# Side-chain swaps in a minibinder against a Burkholderiaceae TIGR04255 family protein

Target, a TIGR04255 family protein or one domain of it: MKLPKRLTSEPVLEAIFEIRFRARTPVASILPGVLFTKLKAERVEQLPAANLPELSRQADPIFRVLAVQKVHWDTFFILIGDESLAIGCKLPYPGWTKFGAAIGDVLTAVADTNLIEAVSRYSIKYINLLETDNSADALSKLNLEIKVGDGSQENINFQLRVELAHNKFISVVHAIASANAQLADTSISKSGTIIDIDTIFNCESEIPFGEFLAQSSDLAKEIHEANKTLFFQCLKSKTIESLGAEYE

Starting 67-residue minibinder: MKEELLQELLEAILKYSELKIAGKISDEETKKFKSEMKALAKKLNQNGNDIIIDPFILRLFSILEFI

Backbone model:
């Protein structure tokens, strides 16, 4: 299947790349300032989980990956937990060339601190919304068949969660037939079908951060292409065309 | 409602963390915490057909979904 280079009707509502890692010390109190300075970022924002005492955040591995600080930088944002770092795109989505470059820039800036020892997980997540005019059957747009009982109903309202293994990755797919999506911190609302794909690599052995950084452009490209491939495989050909697919 | 749910979630995390740090977390308290977190995550994820595209909330839901 040949993948589009770009879509003239851009459906992306979220694009975010995350690493989870082991560090010499909890990084959430340190990295925001470093990244603010090195990237010449606009501002640093405390997130609600920052209200948790640091000792409480260390009590459980789950709490150590909660984002507690947000750095606003150019057309991107960076979410920082004590053992997690995520780079996301502000809307409109700037495309993979710019997003991939931003990932590299952030990882390089973080590497200069020598705080991260090894990466245990990395992931890329895209949320796409296929807009509807008035009413539209979500299944008519998707490579998805649902049967309940002996017959099928038109305009089935569904929400599903599926975990799919593909290549070396696991993707968590959430599909929502009919959603009203409100873009945070805006008055913008869009209605349609949501396809949310979080593509994850869980490292069987931690990757030393220097080694991860050296490979990071290739690893990010690989996981992005896996996510992108799965997204387009979820769509019927007519749907891809309606998004204004361009192959060059 | 989002703000109220987030405050409730943070309070539950704090209570659980205090018990765990003190070494006084029982099996019953762990089950209660996990049940509370999954319930809150479900409410934060979606209210009917309404969903808020907020990277922090969506990342938080993803984390708590697997607790």
């Amino acid at each position: 299947m040949k993948l589009p280079k770009r879509l003239t009707s851009e459906p992306v509502l979220e694009a975010i790349f995350e690493i989870r890692f082991r560090a010499r010390t909890p990084v959430a109190s340190i990295l925001p300032g470093v990244l603010f300075t090195k990237l010449k970022a606009e501002r640093v924002e405390q997130l609600p989980a920052a209200n948790l005492p640091e000792l409480s955040r260390q009590a459980d591995p789950i709490f150590r990956v909660l984002a507690v600080q947000k750095v606003h930088w150019d057309t991107f944002f960076i979410l920082i937990g004590d053992e997690s770092l995520a780079i996301g795109c502000k809307l409109p989505y700037p495309g993979w060339t710019k997003f991939g470059a931003a990932i590299g820039d952030v990882l390089t800036a973080v590497a200069d601190t020598n705080l991260i020892e090894a990466v245990s997980r990395y992931s890329i997540k895209y949320i796409n919304l296929l807009e509807t005019d008035n009413s539209a059957d979500a299944l008519s747009k998707l490579n998805l068949e649902i049967k309940v009982g002996d017959g099928s109903q038109e305009n089935i309202n569904f929400q599903l969660r599926v975990e799919l293994a593909h290549n070396k990755f696991i993707s968590v797919v959430h599909a929502i037939a009919s959603a009203n999506a409100q873009l945070a911190d805006t008055s913008i609302s869009k209605s349609g079908t949501i396809i949310d794909i979080d593509t994850i690599f869980n490292c069987e052995s931690e990757i030393p951060f220097g080694e991860f950084l050296a490979q990071s452009s290739d690893l990010a490209k690989e996981i992005h292409e896996a996510n992108k491939t799965l997204f387009f495989q979820c769509l019927k050909s007519k749907t891809i065309e309606s998004l204004g697919a361009e192959y060059e | 409602m989002k703000e109220e749910l987030l405050q409730e979630l943070l309070e539950a995390i704090l209570k659980y963390s205090e018990l765990k740090i003190a070494g006084k977390i029982s099996d019953e308290e762990t089950k209660k915490f996990k049940s509370e977190m999954k319930a809150l995550a479900k409410k934060l994820n979606q209210n009917g057909n309404d969903i808020i595209i907020d990277p922090f909330i969506l990342r938080l839901f993803s984390i708590l979904e697997f607790i």

The site had three parts. The binder's first helix lay along a helical stretch of the target, from Pro48 to Phe63. A short binder strand paired with the target backbone at Asn180, Gln182 and Ala184. The binder's third helix reached target Glu18, Phe77 and Arg161.

All structures and binding effects described here were computed, not measured. Each mutant was built on and compared with the incumbent, the best design up to that point.

## Ser17Tyr and Ile51His

In the binder's first helix, Ser17 hydrogen-bonded to the backbone of target Ser56, while Ile51, in the strand, packed against target Ala181 and Ile194. The mutant came out behind in the prediction. Tyr17 touched more of the target but lost the hydrogen bond, and His51 kept the strand pairing while bringing a polar ring against target Ile176 and Ile194. Either swap could have been responsible.

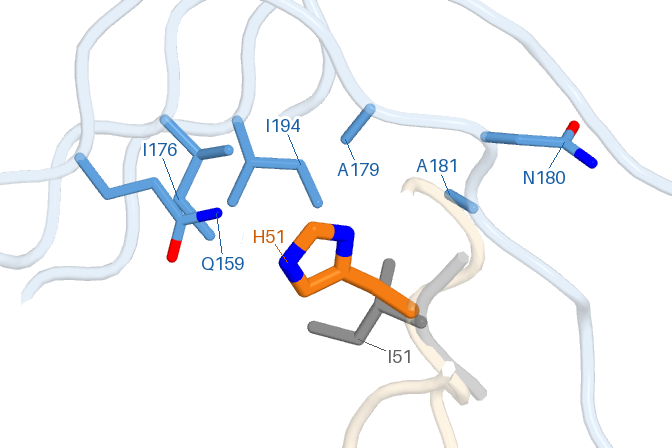
Ile51His near target Ile176, Ala179 and Ile194, with the old side chain gray, the new one orange and target residues blue. In every panel, a dashed line is a polar contact in that particular model; a bond that most other predictions lack is treated as absent in the text.

## Ile52Leu and Glu65Asp

Binder Ile52, in the strand, only grazed target Gln182 and Ala184. Glu65, in the third helix, formed a salt bridge with target Arg161 and a hydrogen bond with His174. This mutant was a better predicted binder and became the incumbent. Leu52 settled against both target residues, whereas the shorter Asp65 retained only the salt bridge. Closer strand packing was a plausible, though unisolated, cause.

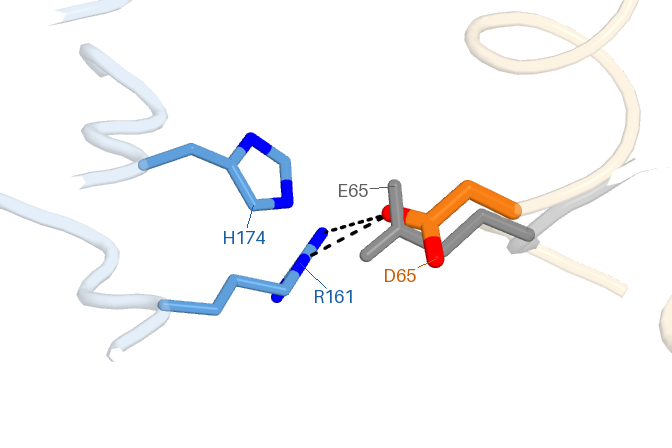
Glu65Asp beside target Arg161 and His174.

## Ile13Val and Arg59Phe

Binder Ile13 touched target Leu52 and Phe63 from the first helix, and Arg59 formed a salt bridge with target Glu18 from the third. The mutant ranked far worse. Val13 kept both partners. Phe59 reached target Ala67, Leu79 and Ala86 but left Glu18 against a nonpolar ring, probably a poor exchange for a complementary charge.

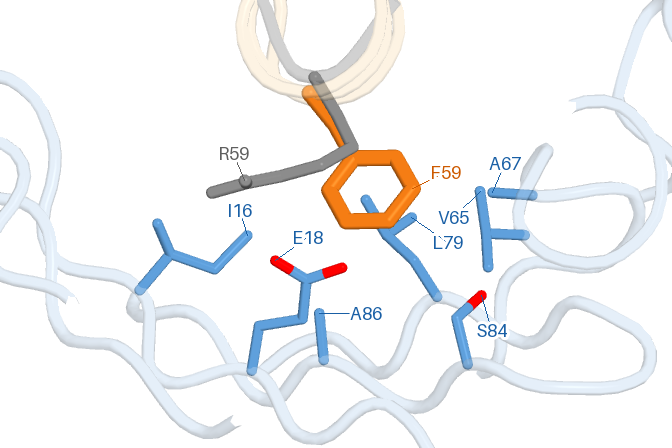
Arg59Phe among target Glu18, Ala67, Leu79 and Ala86.

## Leu10Ile and Ile13Phe

In the first helix, binder Leu10 rested on target Pro48 and Leu52, and Ile13 on target Leu52 and Phe63. Together, the swaps were expected to reduce affinity sharply. Ile10 lost target Leu52, while Phe13 added target Leu66. Neighboring contacts with target Pro53 and the Ser56 backbone disappeared, suggesting that the reshaped helix face sat less well.

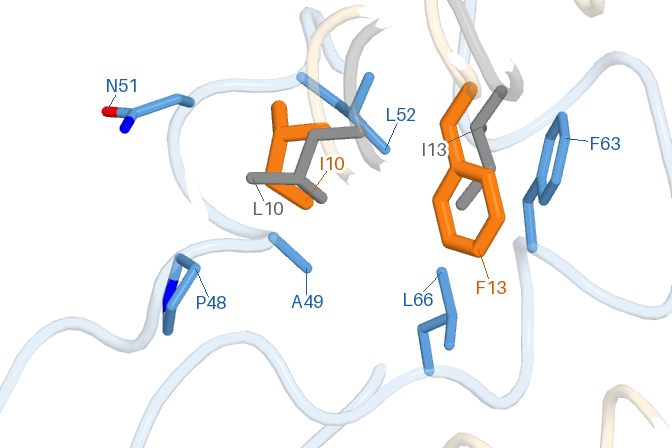
Ile13Phe and Leu10Ile near target Pro48, Leu52, Phe63 and Leu66.

## Ile21Arg and Pro55Lys

Binder Ile21 contacted target Leu55 and Ala59, and Pro55, at the start of the third helix, lay against target Phe77. The mutant fell far behind in the prediction. No reliable pose emerged, so new contacts could not be assigned. Placing long, charged side chains at two nonpolar contacts was a likely cause.

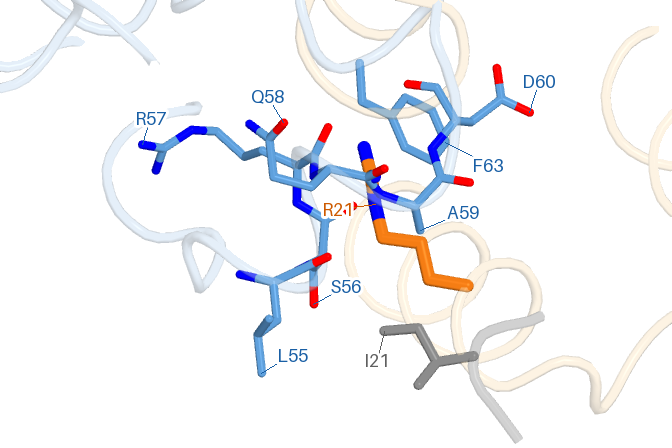
Ile21Arg, laid onto the earlier design's pose, near target Leu55, Ser56 and Ala59.

## Leu10Val and Ser17Tyr

Binder Leu10 spanned target Pro48 and Leu52, while Ser17 hydrogen-bonded to the target's Ser56 backbone. The result was a much poorer predicted binder. Tyr17 again traded that bond for packing, here on target Ser56, Ala59 and Phe63. Val10, like isoleucine before it, missed target Leu52. Both branch close to the backbone, which may limit reach and is less favorable in a helix.

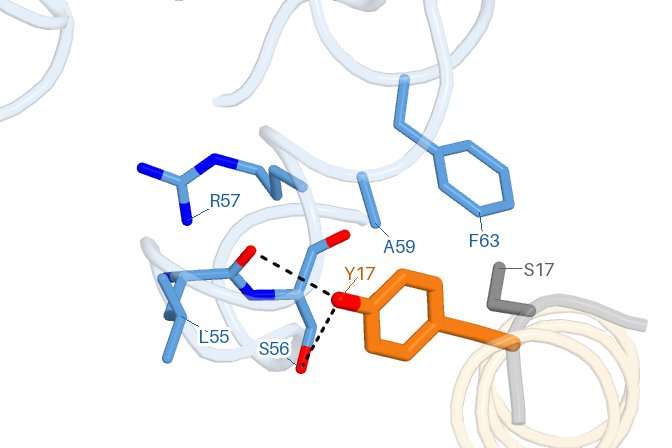
Ser17Tyr beside target Ser56, Ala59 and Phe63.

## Leu52Val and Leu60Phe

Binder Leu52 packed against target Gln182 and Ala184, and Leu60, in the third helix, brushed target Leu66. This pair ranked worse. Phe60 made fuller contact with Leu66, but Val52 scarcely reached Gln182. As with the original isoleucine, a β-branched residue seemed to cover this part of the target strand poorly.

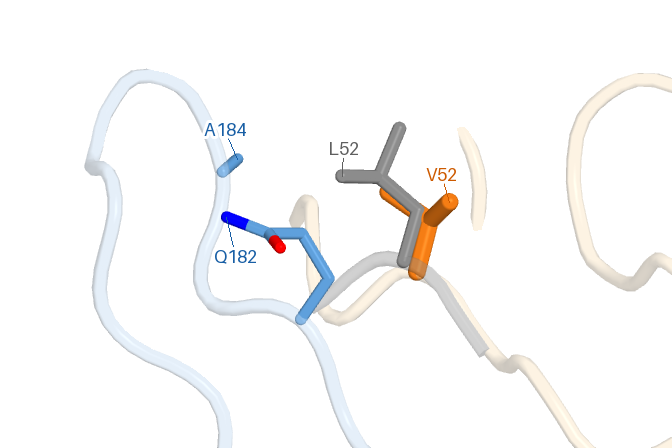
Leu52Val beside target Gln182 and Ala184.

## Gly48Thr and Ile53Leu

Binder Gly48, in a loop, had no steady partner. Ile53, in the strand, packed against target Leu13, Ala181, Gln182 and Leu183. The prediction put the mutant behind the incumbent. Leu53 kept the same partners and backbone bonds, and Thr48 skimmed target Gln159. These contacts did not explain the decline, although losing glycine may have strained the loop.

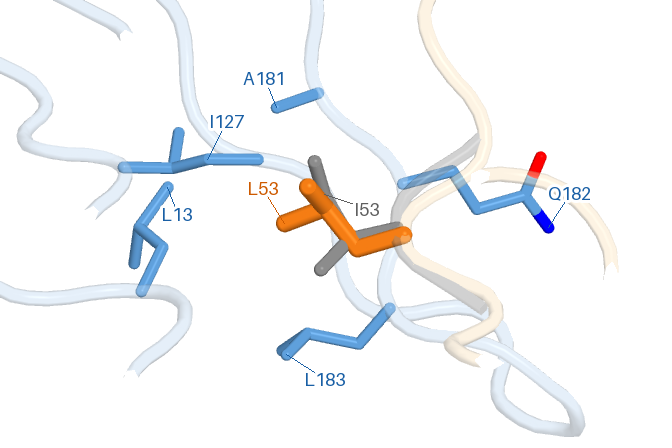
Ile53Leu among target Leu13, Ala181, Gln182 and Leu183.

## Ile53Ser and Pro55Phe

Binder Ile53 combined nonpolar packing with backbone bonds to target Gln182 and Ala184, while Pro55 touched target Phe77. A large drop in affinity was predicted. Ser53 lost both bonds and touched only Ala184. Phe55 spread onto target Glu14, Ile16 and Leu79, but this apparently could not offset the loosened strand.

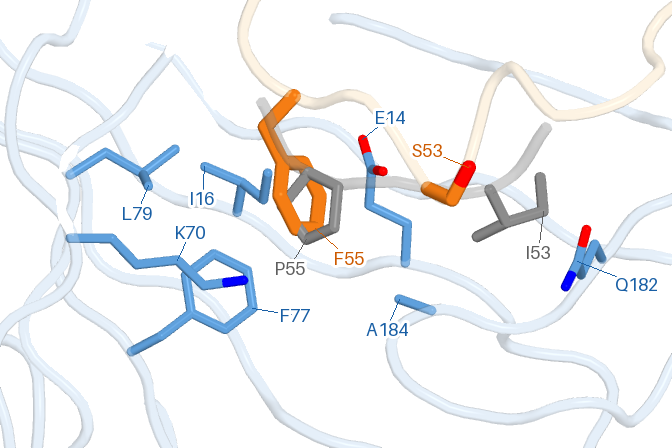
Ile53Ser and Pro55Phe near target Ile16, Phe77, Leu79, Gln182 and Ala184.

## Leu6Trp and Asp50Tyr

Binder Leu6, in the first helix, touched target Pro48, and Asp50, at the start of the strand, hydrogen-bonded to target Asn180. The mutant ranked far below the incumbent. Trp6 gained no new partner for its bulk, and Tyr50 exchanged the hydrogen bond for packing on target Gln182. Losing a small polar anchor may have contributed.

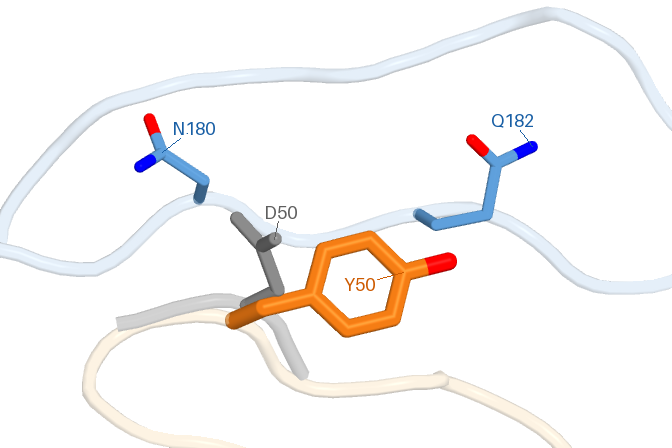
Asp50Tyr beside target Asn180 and Gln182.

## Leu10Met and Phe56Ile

Binder Leu10 contacted target Pro48 and Leu52, and Phe56, in the third helix, covered target Leu47, Pro48, Ala49 and Ala67. The swaps were expected to enhance affinity, and this mutant became the incumbent. Met10 added target Ala49, while Ile56 touched just Leu47 and Leu79. Binder Lys2 also gained a salt bridge with target Asp185. Flexible methionine and compact isoleucine may have shared this nonpolar patch more comfortably.

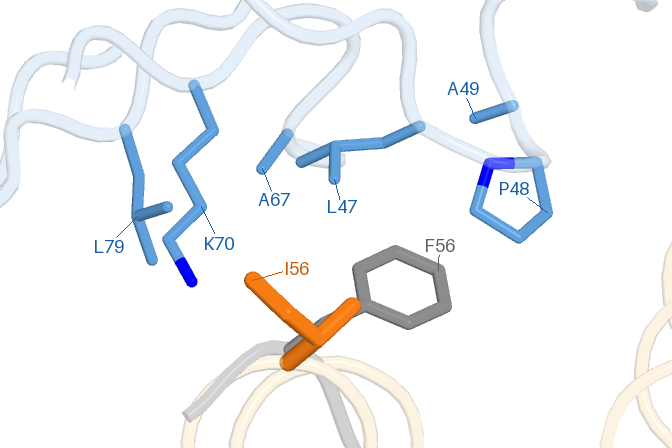
Phe56Ile among target Leu47, Pro48, Ala49, Ala67 and Leu79.

## Ile51Val and Leu58Ile

Binder Ile51 now packed against target Ile176, while Leu58, in the third helix, lightly touched target Glu14, Lys125 and Ile127. The mutant ranked about level, and the incumbent stayed. Val51 kept the strand pairing and packed on target Ile194 instead, and Ile58 remained peripheral. Both positions seemed tolerant of these conservative swaps.

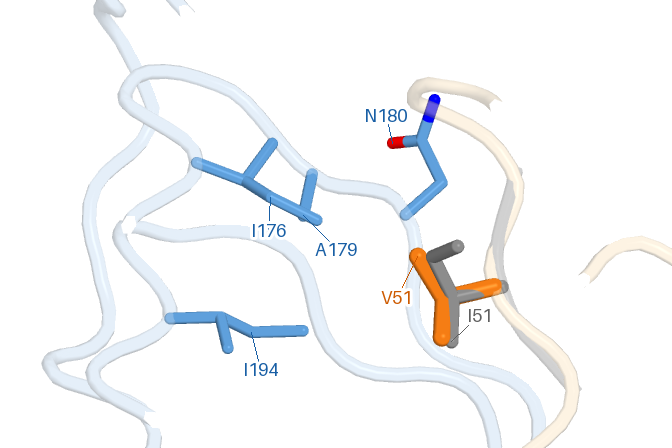
Ile51Val near target Ile176, Asn180 and Ile194.

## Ile51Val and Ile56Phe

Binder Ile51 lay against target Ile176, and Ile56 against target Leu47 and Leu79. This combination was a poorer predicted binder. Val51 behaved as before, while Phe56 regained target Pro48 and Ala67 but lost Leu79. Because Val51 had appeared harmless in the preceding mutant, the comparison pointed to isoleucine as the better fit at 56.

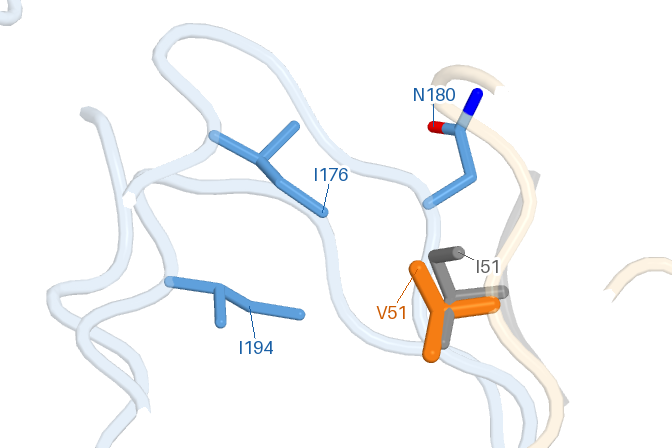
Ile51Val beside target Ile176, Asn180 and Ile194.

## Met10Leu and Asp50Asn

Binder Met10 touched target Pro48, Ala49 and Leu52, and Asp50 hydrogen-bonded to target Asn180. The mutant came out far behind in the prediction. Both new residues kept these contacts, leaving the size of the drop unexplained. Elsewhere, the salt bridge from binder Lys2 to target Asp185 vanished. The charge on Asp50 may have mattered beyond its hydrogen bond.

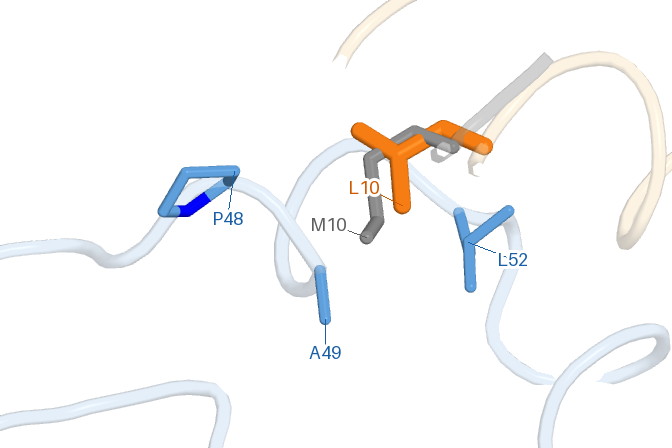
Met10Leu against target Pro48, Ala49 and Leu52.

## Ala12Leu and Leu64Phe

Binder Ala12, in the first helix, had no lasting target contact, whereas Leu64, in the third, packed against target Phe63 and Leu66. These swaps were expected to reduce affinity. Leu12 still found no partner. Phe64 added target Ile62, but binder Phe66 lost that same contact, suggesting that the two rings competed for space.

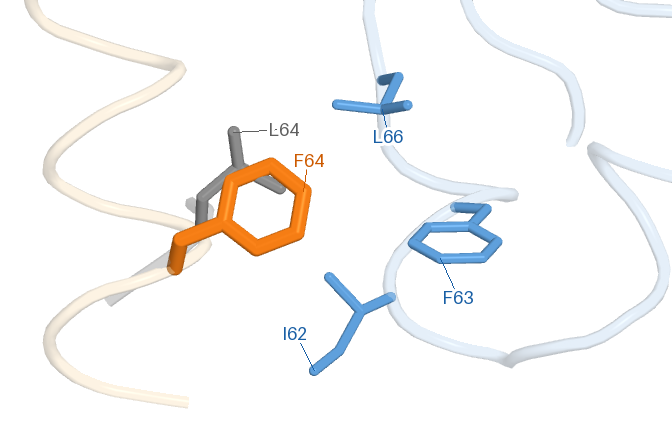
Leu64Phe beside target Ile62, Phe63 and Leu66.

## Met10Leu and Phe66Gly

Binder Met10 covered target Pro48, Ala49 and Leu52, and Phe66, at the end of the third helix, rested on target Ile62. The mutant ranked worse. Leu10 missed Ala49 this time, and Gly66 made no steady contact, so lost packing was a likely cause. The decline was milder than when Leu10 accompanied Asn50, hinting that Asp50Asn had carried a cost of its own.

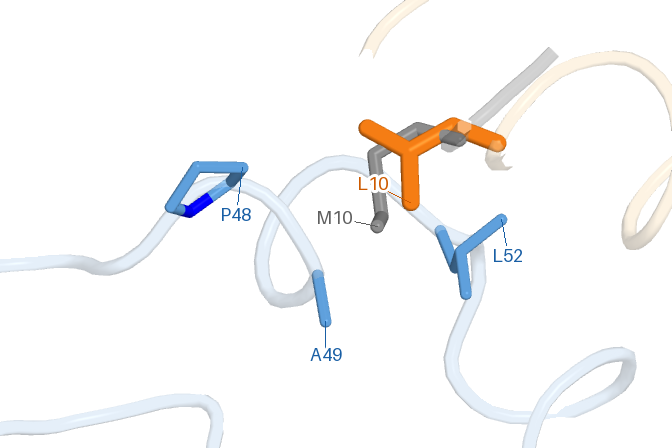
Met10Leu near target Pro48, Ala49 and Leu52.

## The resulting design and the target's preferences

The best design carried Leu10Met, Ile52Leu, Phe56Ile and Glu65Asp. It ranked far better than the start, with a confidently predicted interface.

Final sequence: MKEELLQELMEAILKYSELKIAGKISDEETKKFKSEMKALAKKLNQNGNDILIDPIILRLFSILDFI

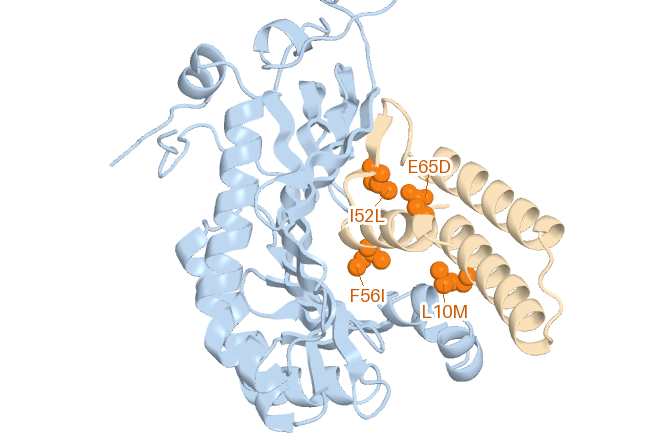
The whole final complex, with the target pale blue, the binder pale orange and side chains that differ from the start as orange spheres.

Because swaps came in pairs, single-position preferences remained inferences. Along the binder's first helix, the predictions favored methionine at 10 and medium-sized aliphatic residues at 13 and 21 against the target's nonpolar surface, with a small hydrogen-bonding serine at 17.

In the binder's strand, they favored intact backbone pairing with target Asn180, Gln182 and Ala184, supported by aspartate at 50, isoleucine or valine at 51, leucine at 52 and isoleucine at 53. In the third helix, they favored proline at 55 against target Phe77, isoleucine at 56, arginine at 59 opposite target Glu18, and nonpolar packing at 64 and 66.

The predictions argued against β-branching at binder positions 10 and 52, charges at nonpolar contacts, and trading polar anchors for bulk. Every mutant that introduced a large aromatic side chain ranked worse, even when the ring touched more of the target.